Design review of a minibinder against bacterial ribosomal protein bS20

An arginine ringed by binder glutamates marks one end of this site on bS20, an RNA-binding protein of the bacterial small ribosomal subunit. From there the site runs along a helical face, past small hydrophobic residues and a pair of serines, to a cluster of lysines.

Target sequence: MANHKSAKKRARQTIVRNARNTIRRSSVKNAVKKVRLAIEEGNKENASSLLVAAQKQLAKLAKHGVIKRNSAARRTSRLASQVNNI

Starting binder, 94 residues: DEEAEELKELAIDYIKNFADMLGGAPSEEAEKIAEELIEELKSKEFDEKSLEKLAKALAKVNKIMKEVFIKDKTKEEIEEAFKKFAKILNKALQ

Computed backbone of the complex, before any changes:
Amino acid sequence: MANHKSAKKRARQTIVRNARNTIRRSSVKNAVKKVRLAIEEGNKENASSLLVAAQKQLAKLAKHGVIKRNSAARRTSRLASQVNNI
Amino acid sequence: DEEAEELKELAIDYIKNFADMLGGAPSEEAEKIAEELIEELKSKEFDEKSLEKLAKALAKVNKIMKEVFIKDKTKEEIEEAFKKFAKILNKALQ
Repeated sequence: MANHKSAKKRARQTIVRNARNTIRRSSVKNAVKKVRLAIEEGNKENASSLLVAAQKQLAKLAKHGVIKRNSAARRTSRLASQVNNI
Repeated sequence: DEEAEELKELAIDYIKNFADMLGGAPSEEAEKIAEELIEELKSKEFDEKSLEKLAKALAKVNKIMKEVFIKDKTKEEIEEAFKKFAKILNKALQ
């Protein structure tokens, strides 16, 4: 029937949504790891720059419903405190 | 069209994410594979059949991404996973 193409497109949209969520989770993990490494190195300037990137990735994760907004804020605040204490 | 650009962008985002896992220092071989794959993705024209092939390939590579990112893999294991990922995408682009 006329909806066969639409059903295939919907299946592709599901694949895209799942893949984007996977990439966002991976990007957050990578970004947070970079901040933690910069903190361990004592490089406050680098850690501050990487924190901005990590916050953006956490915000994207929350915007798309992958994590709660207050969880993203709490994780960002903890990282920011650690960076400020270098 | 719009869907084709979205799937291409998604595939490129996977490649960038692998490079990020490698600390921005992939091997010469992996870097060349990534460059050629990105060029092919950007240049290819997609119809319904090729869109379906790319989407199915992206579902397969998503499993590879999850496995690598969840488990603490070595750089060597991440590069091997990337080569498998690239082979799947290249086959879908033929």

That arginine is the target's R12, which forms salt bridges with the binder's E3, E48 and E52. The binder meets the target through helices 1 and 3. All structures here are computed, and each outcome is a prediction made from the modelled interface, with nothing measured. Each mutant is built on and compared with the current lead, the best design so far.

The first mutant combines L7→F and L10→V in binder helix 1. L7 only grazes the target's V16, while L10 rests on V16, A19 and R20. Predicted affinity rises, and this becomes the current lead. F7 now covers the target's R12 and V16, V10 keeps only R20, and binder D13 loses its salt bridge to R20. The ring's new packing may outweigh those losses, though neither replacement is tested alone.

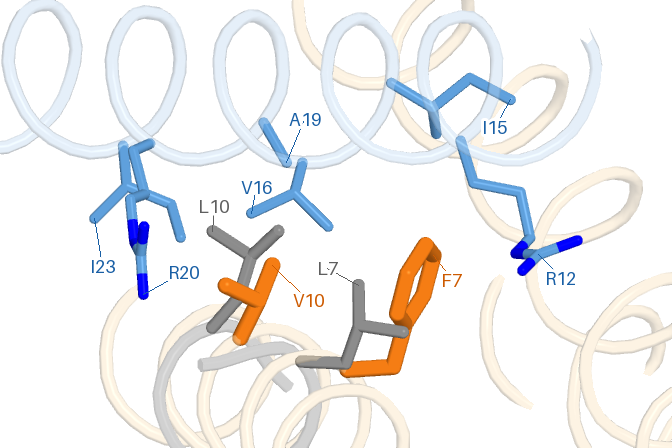
L7→F and L10→V beside target R12, V16, A19 and R20, with old side chains gray, new ones orange and target residues blue. Dashes in these pictures mark polar contacts in a single prediction; the text counts only contacts that most of the models share.

Next come N17→K in helix 1 and A59→L in helix 3. N17 hydrogen-bonds to the target's S26, and A59 sits against its I15. Computed binding goes down sharply, and the pair is dropped. The binder adopts a different pose, with K17 finding no stable partner and L59 lying on target A19 and T22. Lysine may suit this positively charged surface poorly, or leucine's bulk may force the shift.

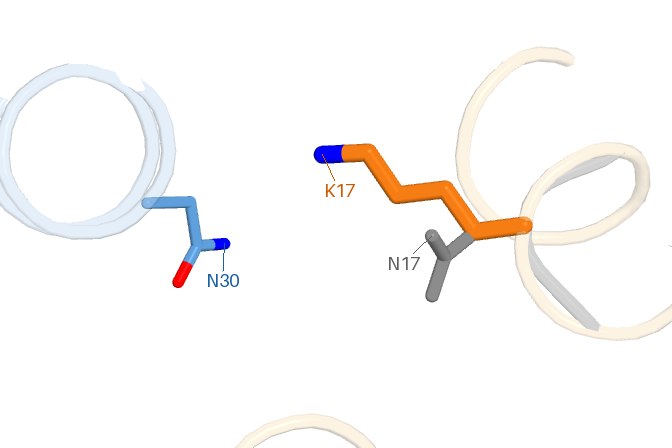
N17→K near target N30, with the old binder laid onto the new pose.

E3→N and F69→L alter opposite ends of the interface. E3 touches target K9 and forms a salt bridge with R12, while F69 lies on target R25 and S26 and has a backbone hydrogen bond to K29. The pair is expected to hurt badly and is not kept. L69 preserves the old contacts, but N3 merely brushes target K9 and Q13, and binder A59 leaves I15. Losing the negative charge beside R12 is the likelier cause.

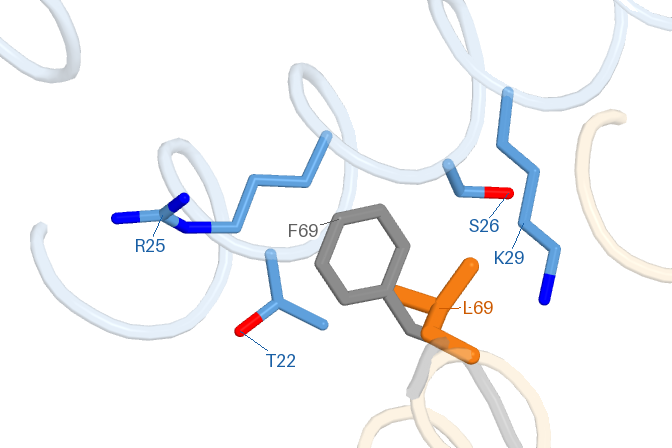
F69→L among target T22, R25, S26 and K29.

Y14→F removes a hydroxyl from a ring lying on target A19, T22 and I23, and N17→Q lengthens the amide bonded to target S26. Predicted affinity is about unchanged, so the current lead stays. F14 retains A19 and I23, and Q17 hydrogen-bonds to S26 and S27. Both replacements conserve the basic chemistry, which probably explains the tolerance.

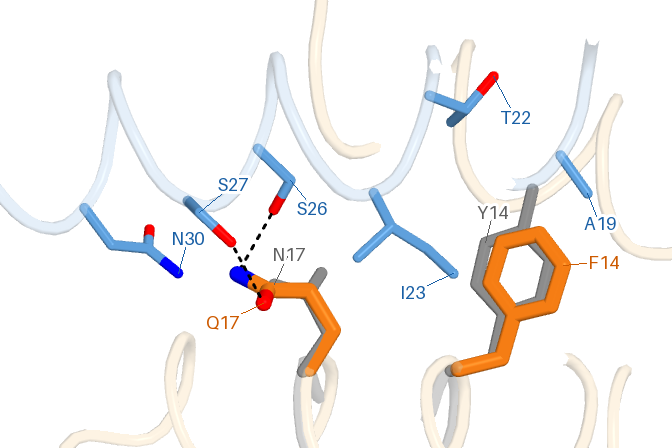
Y14→F and N17→Q facing target A19, I23, S26 and S27.

Another helix 1 mutant carries V10→F and D20→V. V10 contacts target R20, while D20 hydrogen-bonds to target N30 and pairs with the charge of K34. Predicted affinity falls steeply, and both are discarded. The binder cannot be placed reliably, so there are no new contacts to read. Crowding at position 10 and loss of the aspartate's polar bonds are both plausible causes.

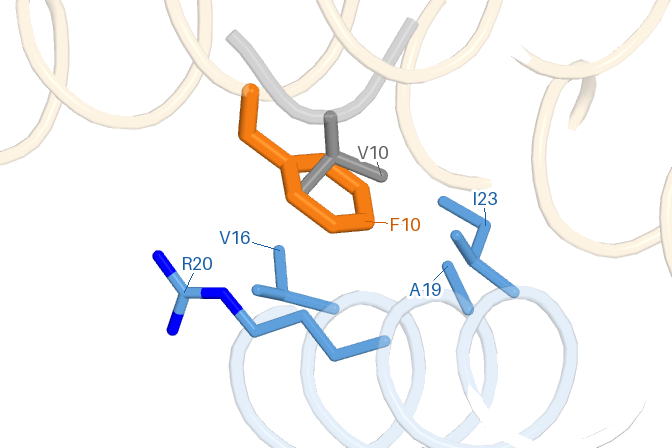
V10→F laid onto the earlier design's pose, near target V16, A19, R20 and I23.

D13→G and Y14→L shrink neighbouring side chains. D13 hardly reaches target I23, and Y14 covers A19, T22 and I23. Computed binding goes up, making this the current lead. G13 remains marginal and L14 holds T22 and I23. Nearby, binder V10 gains target A19 and I23, and binder N17 gains a hydrogen bond to the I23 backbone. Together the smaller residues may let helix 1 settle closer.

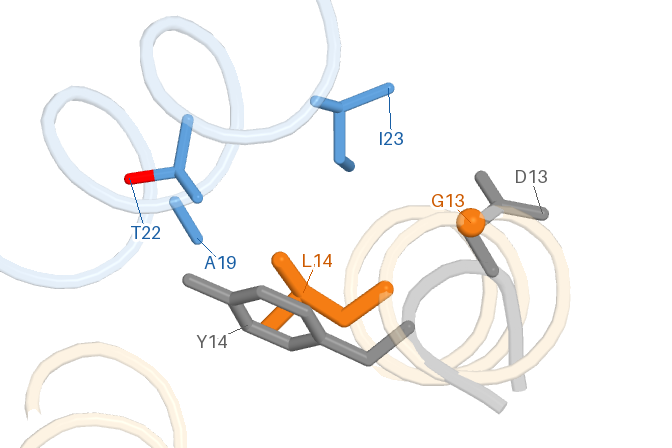
D13→G and Y14→L opposite target A19, T22 and I23.

In helix 3, E52→D shortens an acid paired with target R12, and M65→S replaces a methionine resting on target T22. This mutant is expected to hurt and is set aside. D52 bridges to both K8 and R12, but S65 scarcely reaches T22, and binder N17 loses its bond to target S27. Since the charge pairing survives, lost packing at position 65 is the more likely explanation.

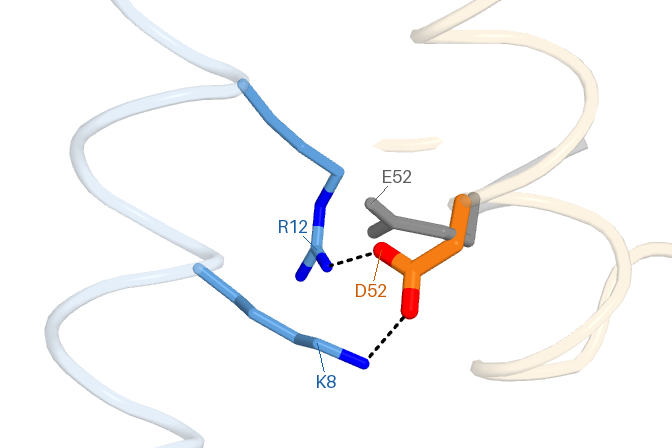
E52→D beside target K8 and R12.

N17→F is then paired with A59→K. In the current lead, N17 hydrogen-bonds to target I23, S26, S27 and N30, partly through backbone atoms, and A59 touches target I15. Computed binding goes down a long way, and the current lead stands. K59 still touches I15, while F17 lies on S26 and S27 without hydrogen bonds. Packing elsewhere shows both gains and losses. A phenyl ring cannot satisfy serine hydroxyls as an amide does, and the added positive charge may also cost something.

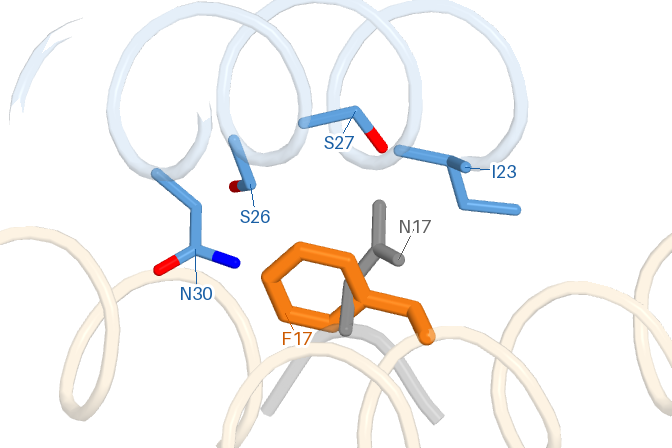
N17→F with target I23, S26, S27 and N30.

E6→N neutralizes a helix 1 acid paired with target R20, while L58→Y enlarges a helix 3 residue just within reach of target I15. Predicted affinity falls, so neither is carried forward. N6 trades the salt bridge for a hydrogen bond, and Y58 settles on I15. Despite some gains elsewhere, binder V10 and L14 lose target I23 and T22, respectively. The missing charge or the loosened central packing could be responsible.

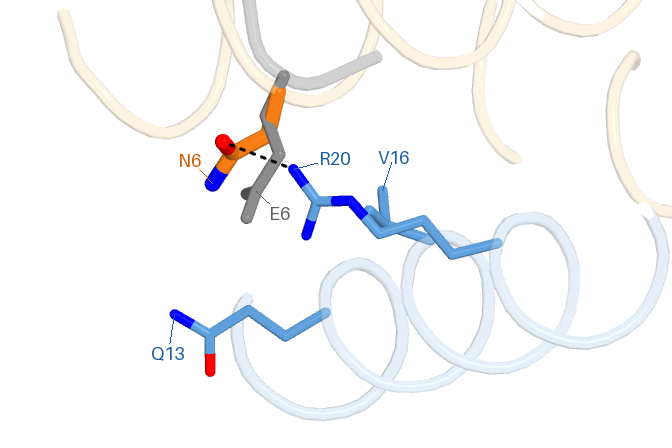
E6→N near target Q13, V16 and R20.

M65→L and I70→V are conservative replacements in helix 3, where M65 leans on target T22 and I70 skims target K29. Computed binding holds roughly level, and the current lead is retained. L65 keeps the T22 contact, and V70 has no lasting partner. Leucine appears able to stand in for methionine, and position 70 seems to contribute little.

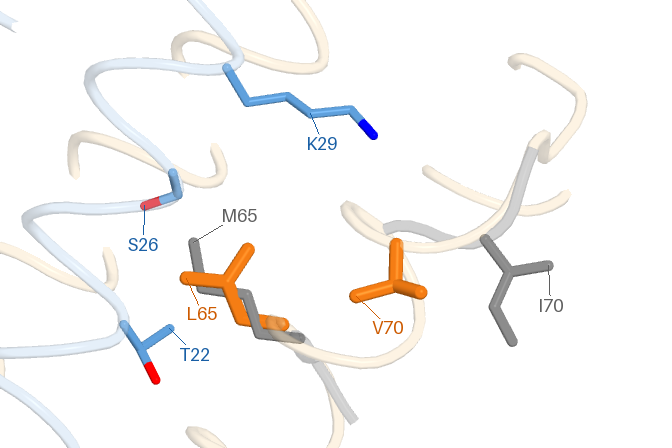
M65→L and I70→V beside target T22, S26 and K29.

N17→I and F69→I put isoleucine in place of the amide bonded around the target's serines and the ring lying on its S26 and K29. The combination is expected to hurt and is not adopted. I69 keeps the ring's contacts, whereas I17 rests on target I23 and S26 with no hydrogen bonds, and binder V10 slips off I23. The lost polar bonds at position 17 are the main suspect.

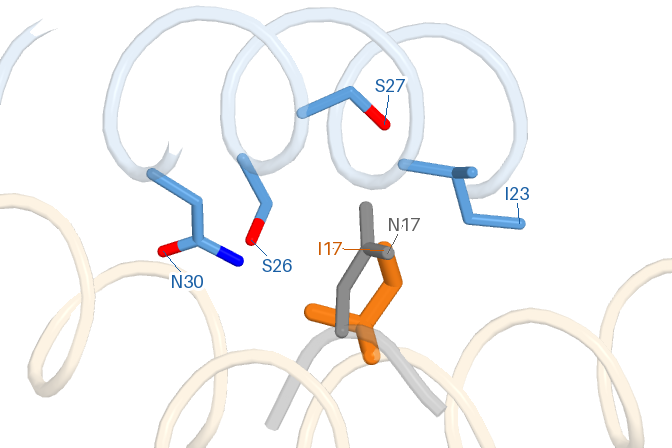
N17→I among target I23, S26, S27 and N30.

E3→L and E6→Y change the start of helix 1. E3 touches target K9 and forms a salt bridge with R12, and E6 forms one with R20. Predicted affinity falls far below that of the current lead, which stays. No dependable pose emerges. Removing both acids probably strips away attraction that positions this end of the helix against the arginines.

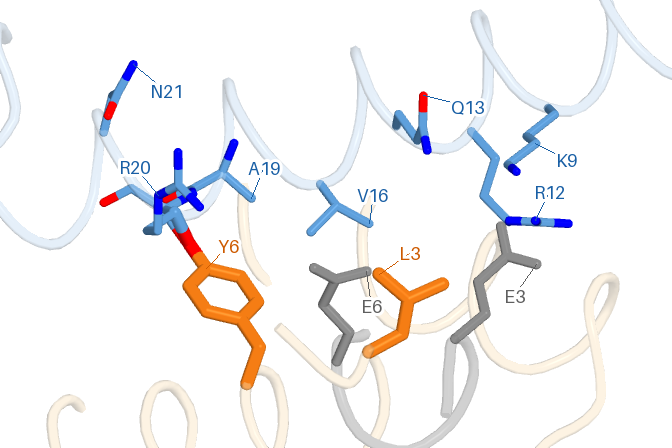
E3→L and E6→Y with target K9, R12, V16 and R20.

E3→D shortens that same acid beside target K9 and R12, and F69→V shrinks the residue on target S26 and K29. This mutant is expected to help and becomes the current lead. D3 forms salt bridges with both K9 and R12, while V69 lies on R25 and S26 and keeps the backbone bond to K29. Binder E48 gains a salt bridge to target K8, and binder L14 and N17 add packing as V10, A55 and A59 shed some. Better charge pairing may explain the gain, but the valine could share the credit.

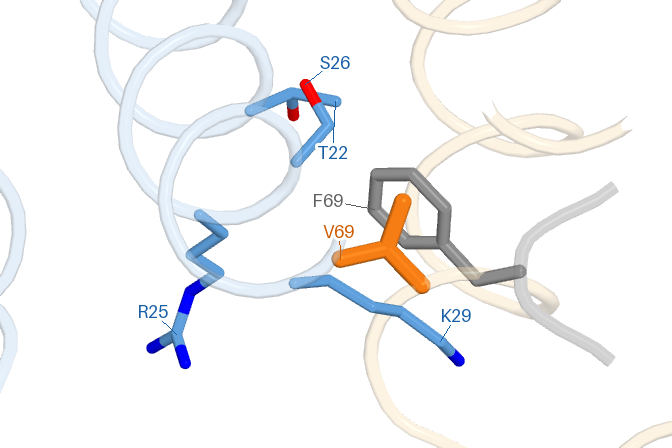
F69→V next to target T22, R25, S26 and K29.

L51→I and E52→D both face target R12, which L51 only brushes and E52 holds in a salt bridge. Predicted affinity hardly moves, and the pair is left out. I51 stays peripheral, D52 adds a bridge to target K8, and binder L58 loses target I15. Either acid seems adequate at position 52.

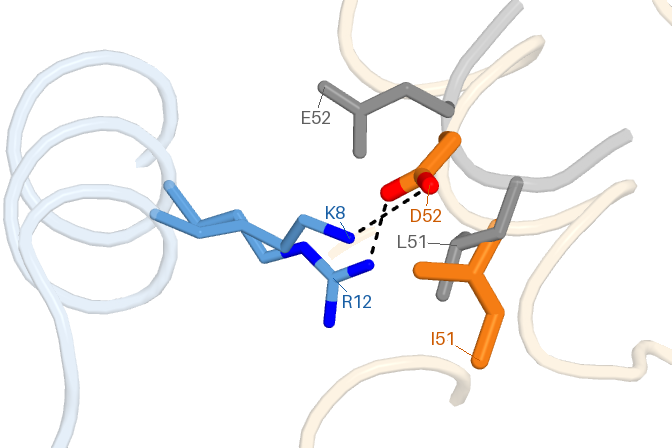
L51→I and E52→D near target K8 and R12.

N17→K is now combined with M65→A. N17 carries the hydrogen bonds around target S26 and S27, and M65 covers target T22. Computed binding goes down drastically, leaving the current lead in place. The prediction settles on no trustworthy arrangement. Loss of the amide, added positive charge and reduced packing on T22 could all contribute.

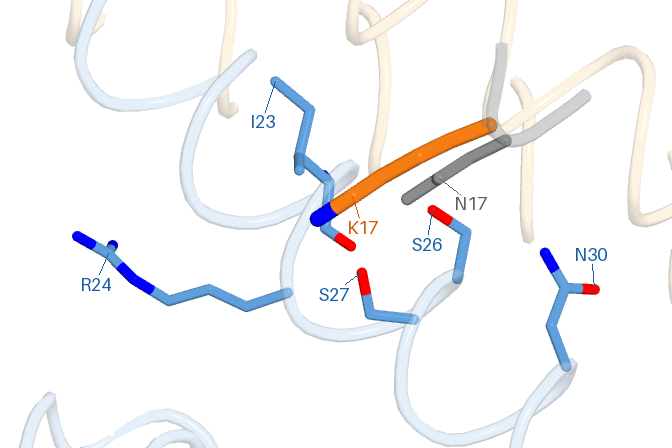
N17→K laid onto the earlier design's pose, by target I23, R24, S26, S27 and N30.

N17→K, at the same serine-facing position, is also paired with K87→P in helix 4, where the lysine has no regular contact with the target. The mutant is expected to hurt severely and is rejected. Its pose is again uncertain, so contacts cannot explain the result. K17 is a likely cause, though proline could also disrupt the binder's own helix.

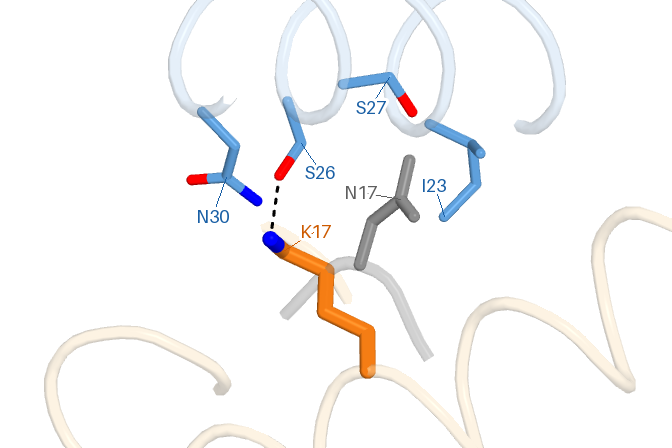
N17→K with target I23, S26, S27 and N30.

The best design overall carries E3→D, L7→F, L10→V, D13→G, Y14→L and F69→V. Its computed binding is far better than that of the starting binder, and its interface is predicted with confidence.

Final sequence: DEDAEEFKEVAIGLIKNFADMLGGAPSEEAEKIAEELIEELKSKEFDEKSLEKLAKALAKVNKIMKEVVIKDKTKEEIEEAFKKFAKILNKALQ

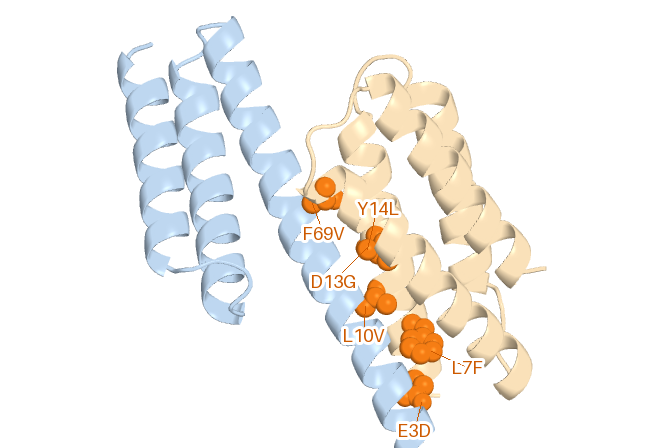
The final complex, with the target pale blue, the binder pale orange and side chains that differ from the start as orange spheres.

The predictions favor acids facing the target's basic residues: binder D3 against K9 and R12, E6 against R20, E48 and E52 around R12, and D20 against K34. Across the middle they favor hydrophobic packing, with binder F7 on target R12 and V16, the smaller V10 and L14 over A19 and I23, and methionine or leucine at position 65 on T22. Position 17 does best with an amide, asparagine or glutamine, that can hydrogen-bond to the target's S26 and S27. At position 69, valine is enough to cover target R25 and S26 while keeping the backbone bond to K29.

The predictions disfavor mutants that neutralize the acids at binder positions 3, 6 or 20, put lysine or a hydrophobic residue at 17, place a ring at 10, enlarge A59, or cut position 65 down to serine or alanine. Every replacement is tested as part of a pair, so these preferences are inferences, best supported where they recur, as with the acid at position 3 and the amide at position 17.